Target, a MORN repeat protein from Rhodobacterales: MRALVLTALLAATPALAETPLSAAEFERIVTGRTLSYASSGGEYGAEEYFEGRRVRWSYLDGDCAEGRWYEAGEQICFVYDTIPEVQCWTFYQRDGRLLAKFENDPGVTELYETSRRDGPLICLGPEVGV

Starting minibinder: DEEEEEKIEEVRELLQELAELIAEAEAELAENGFVDDDDIERIVELYEEVREELKELLKEDPDSAEIQELKQMAKELRPQIIQLFRRSQQNQ

The two are predicted to dock like this:
């Protein structure tokens, strides 16, 4: 009697389509829109995206930071006039929403798009006495 | 100082007007589901005027109890403006 050895092929399929968005794909999605983001800790902030890769960021406290983004390999990097650190992210699209992974310190911060609209952020300037 | 007291009263009146505009916009939001962009613009412009005047008062007399009261009033109105705008956006 011959013993049949069944080798179970465990195909470790990669998570389908988990390639970062290109700069062109990212630009098409975000330009002219304001996207709100949450972290695992809740509401995080919102980014307003303009033509010419210009941005405006707020932690939703009425204070806004002006900046721009640029492509760096598979990363989208952000520079803000009032924030000294350059912030680099990889972006993914899941179920029609953006997910962003912080690449300056991988595995630490992920942001999830919670809303998308065509209207501006509200900017009130710095709080008095801060 | 008489000139400082006139500025304090002027800022108090601006803060009262700002609070009234915010209350009117909240009623507009409740009735219509959004606030007209021109009404938001008026609120933002008035808040910016208050902010600038208050900065000057604090620079001149940071220890004035009256000026600190005005600062606290502005501090309390700021999140109301932010919340008003965000609630208006959520209905779009």
């Amino acid at each position: 009697m011959r013993a049949l050895v069944l080798t179970a092929l465990l195909a470790a399929t990669p998570a389908l389509a988990e390639t970062p968005l290109s700069a062109a794909e990212f630009e098409r999605i975000v330009t002219g829109r304001t996207l709100s983001y949450a972290s695992s800790g809740g509401e995080y902030g919102a980014e307003e995206y303009f033509e010419g890769r210009r941005v405006r960021w707020s932690y939703l406290d009425g204070d806004c930071a002006e900046g721009r983004w640029y492509e760096a390999g598979e990363q989208i990097c952000f520079v803000y006039d009032t924030i000294p650190e350059v912030q680099c992210w990889t972006f993914y699209q899941r179920d029609g929403r953006l997910l962003a992974k912080f690449e300056n310190d991988p595995g630490v911060t992920e942001l999830y798009e919670t809303s998308r609209r065509d209207g501006p952020l509200i900017c009130l300037g710095p709080e008095v006495g801060v | 100082d008489e000139e400082e007291e006139e500025k304090i009263e002027e800022v108090r009146e601006l803060l009262q007007e700002l609070a009234e505009l915010i209350a009117e916009a909240e009623a507009e939001l409740a009735e219509n589901g959004f606030v007209d962009d021109d009404d938001i613009e008026r609120i933002v412009e008035l808040y910016e005027e208050v902010r600038e005047e208050l900065k000057e008062l604090l620079k001149e007399d940071p220890d004035s109890a009256e000026i600190q009261e005005l600062k606290q009033m502005a501090k309390e109105l700021r999140p109301q403006i932010i919340q008003l705008f965000r609630r208006s956006q959520q209905n779009q």

All structures, and every verdict on whether an edit strengthened, weakened or preserved binding, were computed rather than measured.

## Trial 1: positions 78 and 81

The first edits were R78->Q and I81->Y, both in the binder's helix 3. R78 hydrogen-bonded to the target backbone at D61 and G125 and lay against G62, L124 and E127, while I81 also touched target L124.

The variant ranked far worse than the starting design, which remained the parent. It could not be placed reliably on the target, so there were no new contacts to inspect. Glutamine may have been too short to replace arginine, or tyrosine too bulky to replace isoleucine.

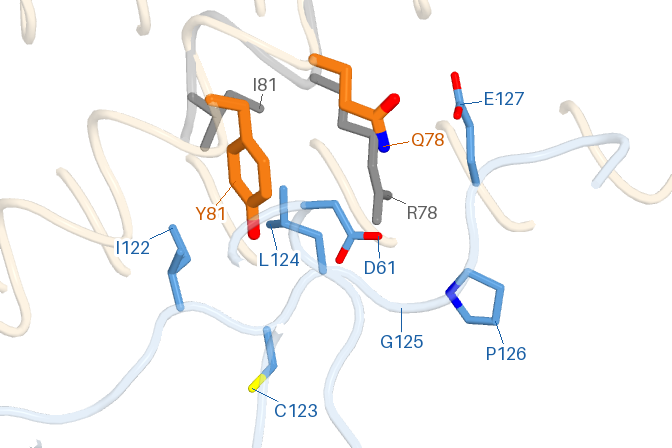
R78->Q and I81->Y laid onto the parent's pose, with old side chains gray, new ones orange, and target D61 and I122 through E127 blue. Each close-up shows one of several predicted models, with close polar atoms joined by dashes; the text goes by what most predictions agree on, which may be fewer bonds.

## Trial 2: positions 37 and 89

D37->N in helix 2 was paired with Q89->M in helix 3. D37 had no lasting target contact, whereas Q89 rested on target R117 and hydrogen-bonded to the backbone of P120.

This design was predicted to bind more tightly and became the parent, carrying both edits forward. N37 hydrogen-bonded to target R117. M89 settled against target S36, A46, L60 and R117, with a backbone hydrogen bond to S115. Elsewhere, binder R78 traded its contacts with target D61 and G62 for a salt bridge to D63, and binder R86 and Q92 reached target L60 and R117, respectively. Flexible methionine plausibly suited this partly nonpolar patch, although either edit could have supplied the gain.

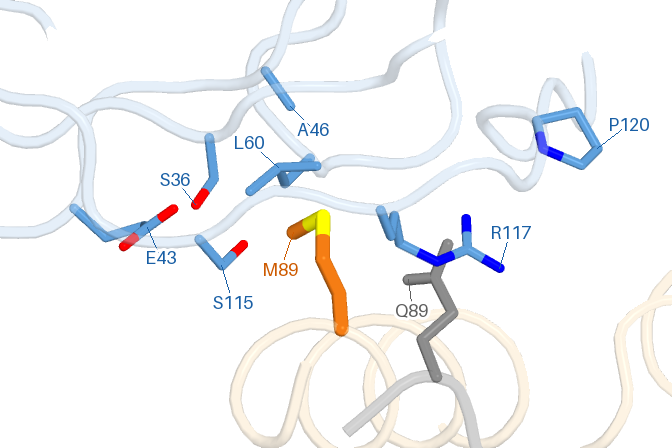
Q89->M among target S36, A46, L60, S115 and R117.

## Trial 3: positions 71 and 86

Helix 3 received two histidines, K71->H and R86->H. K71 touched target G129 and hydrogen-bonded to its backbone, and R86 leaned on target L60.

The modelled interface deteriorated sharply. H71 bonded to the backbone of target V128 instead, and H86 only grazed target E43 and L60. Binder L54 lost target V128, and binder M89 lost target A46. Shorter and mostly uncharged, histidine may have lacked the reach or charge needed at one or both sites.

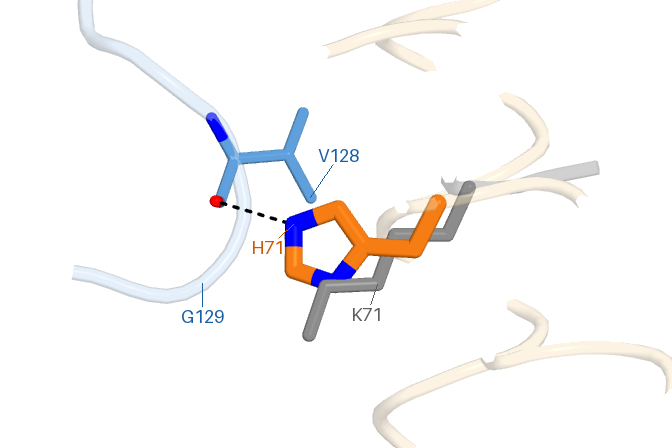
K71->H beside target V128 and G129.

## Trial 4: positions 78 and 89

Next came R78->F and M89->A. In the parent, R78 formed the salt bridge to target D63, bonded to the backbone of G125 and lay along L124 and E127. M89 covered the patch around target A46 and L60.

The calculation strongly disfavored the pair and found no dependable binding position. Phenylalanine cannot make arginine's polar bonds, and alanine fills far less space than methionine, so two anchors may have gone at once.

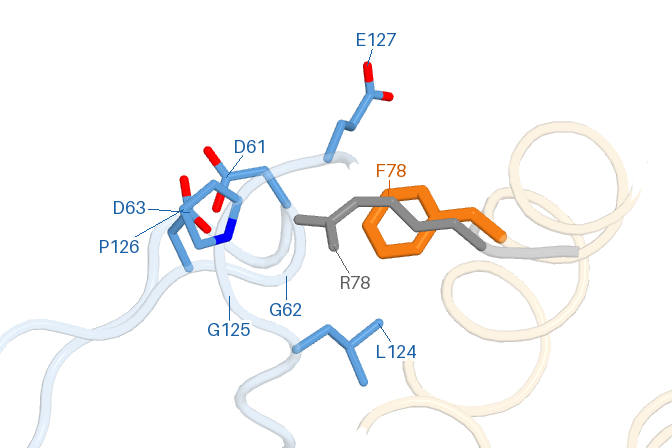
R78->F laid onto the parent's pose, near target D63, L124, G125 and E127.

## Trial 5: positions 51 and 85

R51->H changed a helix 2 residue resting on target V128. F85->A removed a helix 3 ring that touched target R117, L121 and I122.

The result was expected to be a much weaker binder. H51 kept target V128 and added a hydrogen bond to the backbone of P126, but A85 retained only target I122. Binder I40 also reached I122, while N37 lost its bond to target R117 and M89 lost target S36 and A46. The missing ring probably loosened nearby packing, though its effect was not isolated.

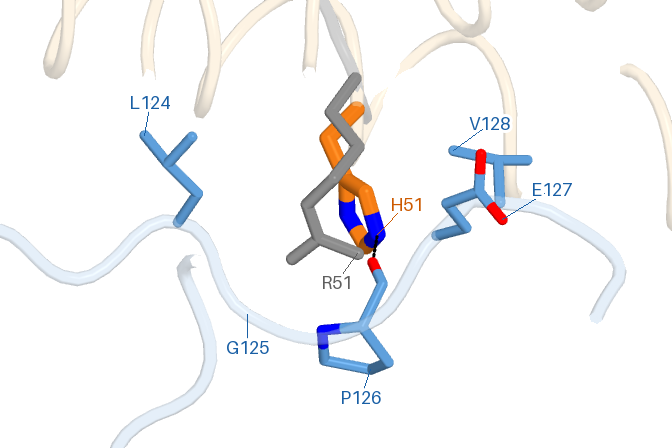
R51->H alongside target residues L124 through V128.

## Trial 6: positions 71 and 85

The edits K71->R and F85->Q replaced the lysine at target G129 and the ring that lay against target R117, L121 and I122.

The variant ranked worse than the parent. R71 only brushed target V128 and G129, while Q85 touched target L60 and I122 and bonded to the latter's backbone. Binder N37, I40 and I81 gained contacts, but V44 lost target L124. A new hydrogen bond may have been poor compensation for aromatic packing on a nonpolar surface.

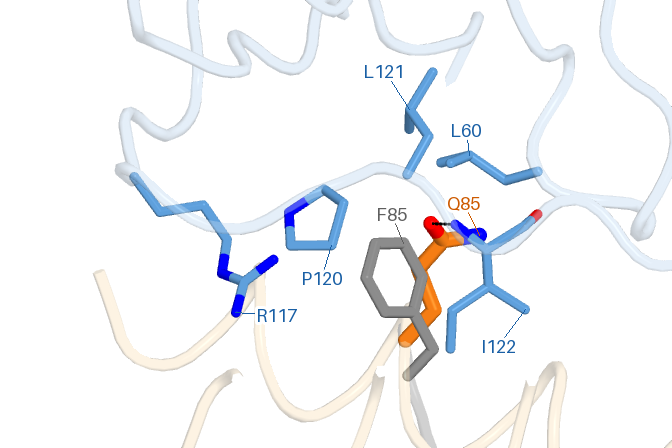
F85->Q with target L60, R117, L121 and I122.

## Trial 7: positions 37 and 89

N37->Q lengthened the side chain bonded to target R117, and M89->G removed the one covering target S36, A46, L60 and R117.

Predicted binding was far weaker. Neither new residue held a stable target contact, and the losses spread: binder R78, F85 and Q92 parted from target D63, L121 and R117, respectively. Glycine offers no side chain for packing and tends to destabilize helices, which could explain the wider disturbance.

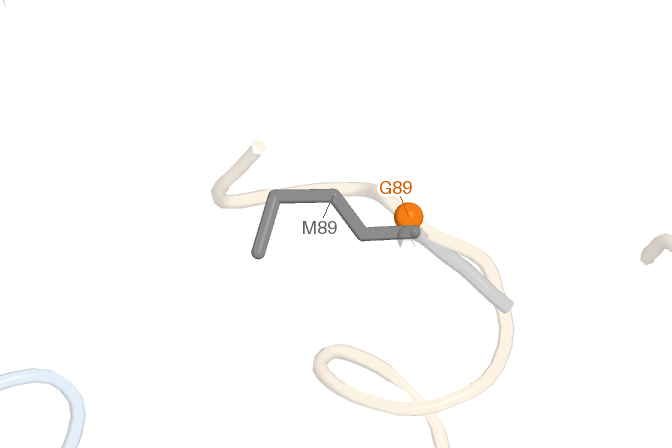
M89->G, with the parent laid onto the new pose and no target residue near enough to draw.

## Trial 8: positions 78 and 92

R78->L was combined with Q92->Y. R78 linked target D63 to the loop around G125, and Q92, at the binder's C-terminal tip, touched target R117.

This combination ranked far worse, with no trustworthy placement of the binder. Leucine could in principle pack against target L124, but its inability to form a salt bridge or side-chain hydrogen bond was a likely handicap. The tyrosine's role remained unclear.

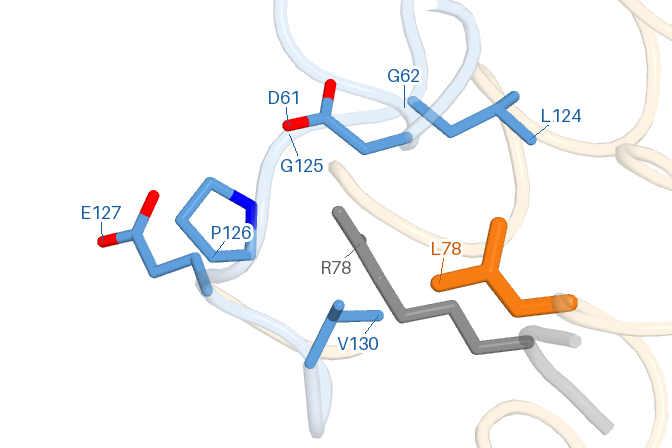
R78->L near target D61, G62, L124, G125 and E127.

## Trial 9: positions 48 and 78

E48->Y altered a helix 2 residue that just reached target C123. R78->M replaced the arginine bonded to target D63 and G125.

The design was predicted to bind much more weakly. Y48 hydrogen-bonded to the backbone of target C123 and touched L124, but M78 kept only target L124. Binder V44 and M89 lost target L124 and L60, respectively. Methionine mimics arginine's long stem without its charged tip, which suggested that the tip mattered.

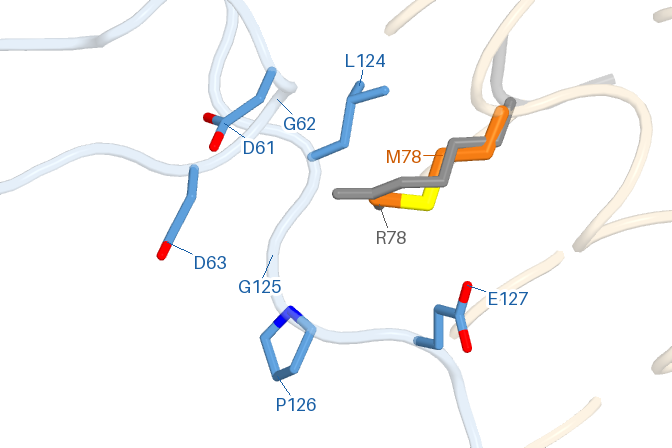
R78->M with target D61 through D63 and L124 through E127.

## Trial 10: positions 40 and 54

Both I40->V and L54->N lay in helix 2. I40 grazed target I122, and L54 sat against target V128.

The calculation disfavored these edits. Each new residue kept the same partner, and binder R78 gained a bond to the backbone of target L124, but binder M89 lost target A46 and L60. Polar asparagine was probably a poorer neighbor for valine, although the local contacts did not explain the distant losses.

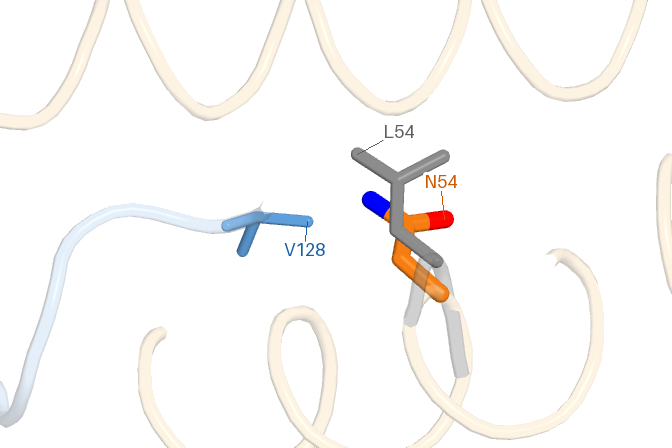
L54->N next to target V128.

## Trial 11: positions 55 and 78

This trial joined K55->L, at a helix 2 site in marginal contact with target V128, to R78->H, at the site bonded to target D63 and G125.

A far weaker binder was expected, and its position on the target was uncertain. Histidine can donate hydrogen bonds, but it probably lacked the length and steady positive charge to stand in for arginine.

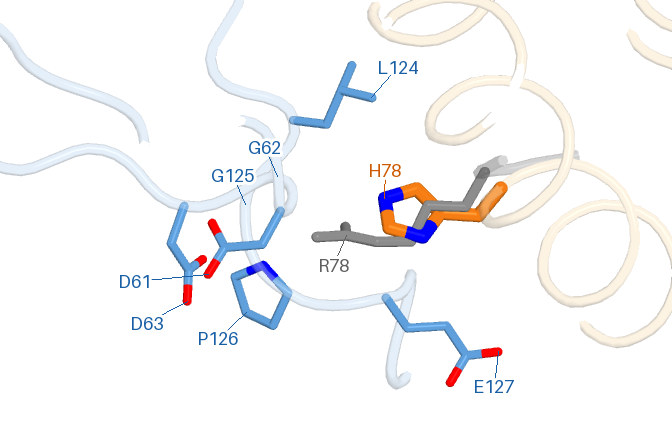
R78->H near target D63, L124, G125 and E127.

## Trial 12: positions 48 and 71

E48->R reversed a charge that skimmed target C123, while K71->Q replaced the lysine bonded to the backbone of target G129.

The variant ranked about level with the parent, so neither edit was kept. R48 hydrogen-bonded to the target backbone at C123, and Q71 did so at V128. Either both sites tolerated these long polar side chains, or a gain at one offset a loss at the other.

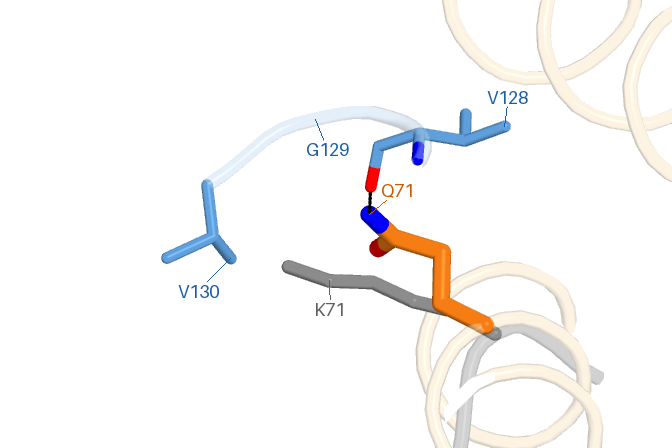
K71->Q beside target V128, G129 and V130.

## Trial 13: positions 51 and 89

R51->Q came with M89->Q, which restored that position's starting residue. R51 touched target V128, and M89 occupied the patch around target A46 and L60.

The modelled interface deteriorated greatly. Q51 kept target V128 and bonded to its backbone. Q89 touched and hydrogen-bonded to target R117 but left the rest of the patch, and binder Q92 lost R117. Together with trial 2, this pointed toward nonpolar packing at position 89, though neither trial changed it alone.

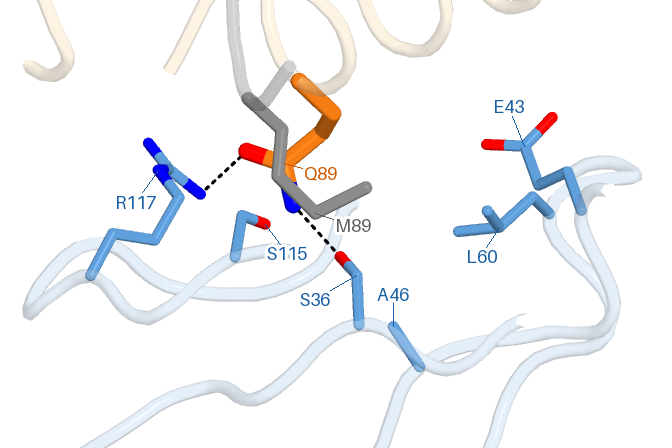
M89->Q among target S36, A46, L60, S115 and R117.

## Trial 14: positions 78 and 85

R78->K retained the positive charge facing target D63, and F85->M retained a nonpolar side chain where the ring met target R117, L121 and I122.

The pair was heavily disfavored by the calculation, and no reliable complex emerged. Preserving chemical class was apparently not enough. Lysine lacks arginine's broad, flat array of hydrogen-bond donors, and methionine lacks a rigid ring; either difference could have mattered.

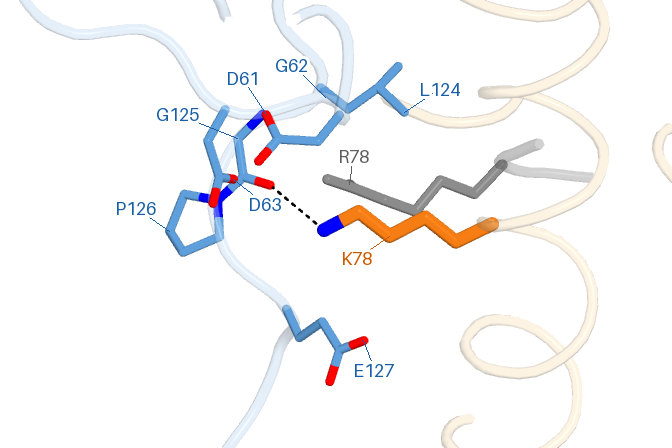
R78->K with target D63, L124, G125 and E127.

## Trial 15: positions 58 and 92

L58->R and Q92->E each introduced a charge. L58, in helix 2, lightly touched target V128 and G129, while Q92 rested on target R117.

This variant was predicted to bind more weakly. Yet R58 lay against target G129, E92 added a salt bridge to target R117, and binder K71 reached target V128. These contacts did not explain the outcome. In general, an exposed salt bridge can contribute little, because both partners already interact well with water.

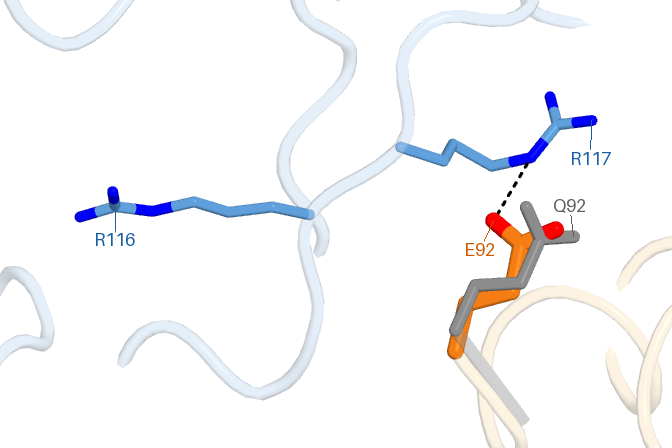
Q92->E beside target R116 and R117.

## Trial 16: positions 37 and 92

N37->M and Q92->T changed two neighbors of target R117. N37 hydrogen-bonded to it, and Q92 lay against it.

The design ranked worse. M37 touched the target arginine without a hydrogen bond, and T92 made no persistent contact. Losing a polar partner, a longer side chain or both probably loosened the hold on R117.

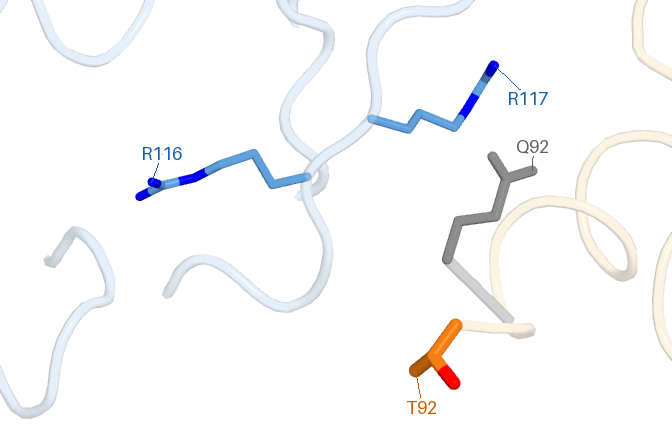
Q92->T near target R116 and R117.

## Trial 17: positions 48 and 51

Helix 2 received two lysines, E48->K and R51->K. E48 made only glancing contact with target C123, and R51 leaned on target V128.

The modelled interface improved, and this variant became the parent. K48 hydrogen-bonded to the backbone of target C123. K51 kept target V128 while bonding to the backbone at L124 and P126. Flexible lysines plausibly suited the loop's exposed carbonyl oxygens. Arginine at position 48 had also bonded to C123 in trial 12 without a net gain, hinting at a role for K51, but the accompanying edit differed.

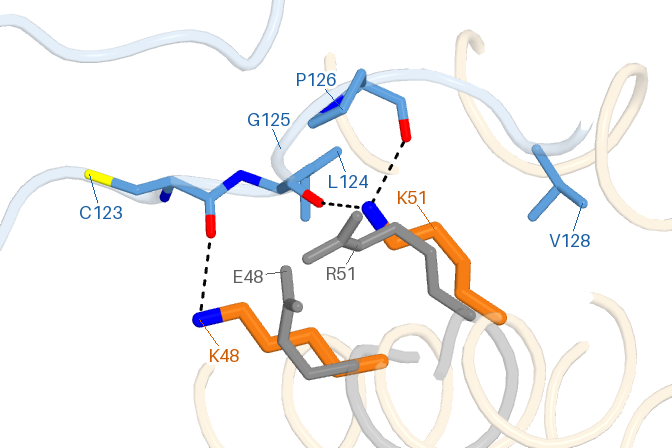
E48->K and R51->K along target C123, L124, G125, P126 and V128.

## Trial 18: positions 2 and 84

E2->A in helix 1 and L84->A in helix 3 shortened two residues that had no regular contact with the target.

Predicted binding was essentially unchanged, and the parent was retained. Neither alanine engaged the target, consistent with both positions lying outside the interface.

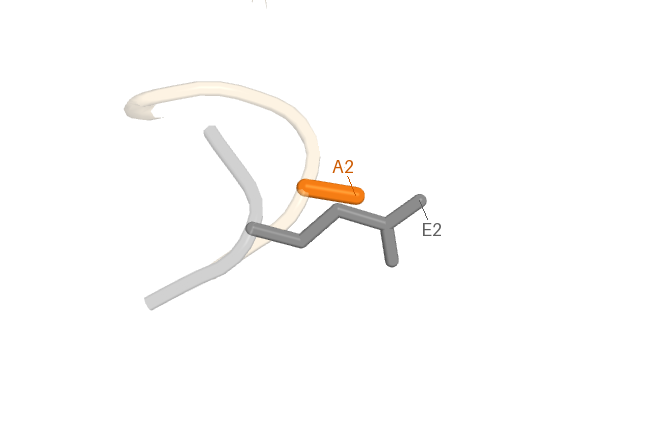
E2->A, with no target residue close enough to show.

## Trial 19: positions 40 and 89

I40->F and M89->Y introduced aromatic rings. I40 skimmed target I122, while M89 touched target S36, A46, L60 and R117 and made a backbone hydrogen bond to S115.

The variant was expected to be a weaker binder and was set aside. F40 packed against target I122, and binder R86 bonded to the backbone of target L60. Y89 touched target T34, S36 and R117 but gave up A46, L60 and S115. A rigid ring may have fitted this patch less well than methionine's flexible chain.

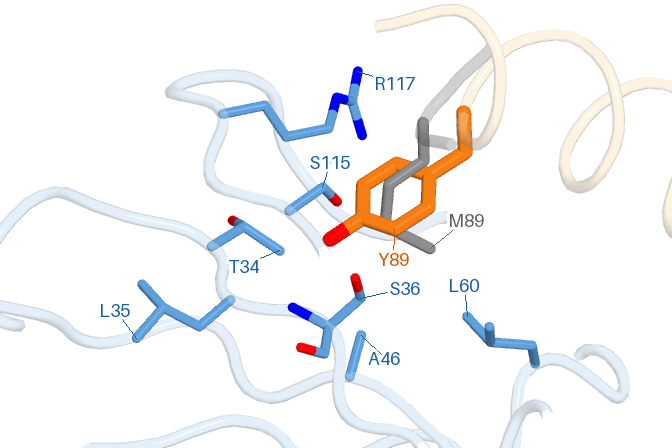
M89->Y among target T34, S36, A46, L60, S115 and R117.

## What the target wants

The best design came from trial 17 and ranked far better than the start. It carried D37->N, E48->K, R51->K and Q89->M, and its interface was predicted with confidence.

Final sequence: DEEEEEKIEEVRELLQELAELIAEAEAELAENGFVDNDDIERIVELYKEVKEELKELLKEDPDSAEIQELKQMAKELRPQIIQLFRRSMQNQ

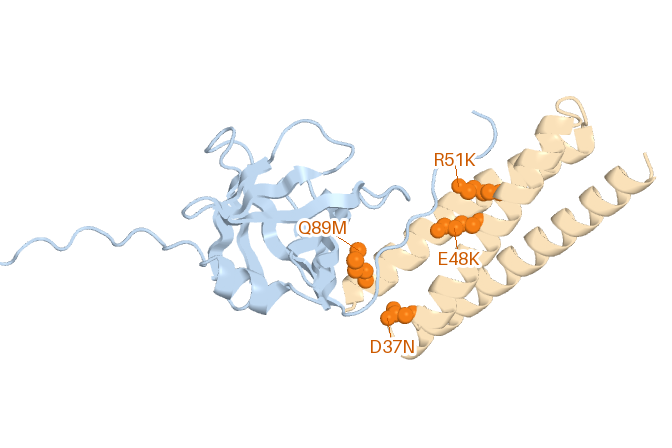
The whole final complex, with the target pale blue, the binder pale orange and side chains that differ from the start as orange spheres.

The predictions favored a binder that gripped the target loop from L121 to V128 with two helices. Binder V44, Y47, I81 and I82 supplied nonpolar packing around target L124, and binder L54 covered target V128. Lysines at binder positions 48 and 51 donated hydrogen bonds to the loop's backbone.

On helix 3, the calculation preferred arginine at 78 to join target D63 and G125, phenylalanine at 85 against target L121 and I122, and flexible, nonpolar methionine at 89 over target A46 and L60. Neutral amides at binder positions 37 and 92 were favored beside target R117.

Because edits came in pairs, these individual preferences remained inferences. The clearest warning was against replacing R78, since every variant without it ranked far worse. The predictions also argued against removing the ring at 85, placing tiny, polar or aromatic residues at 89, or assuming that an added hydrogen bond or salt bridge would make a better design.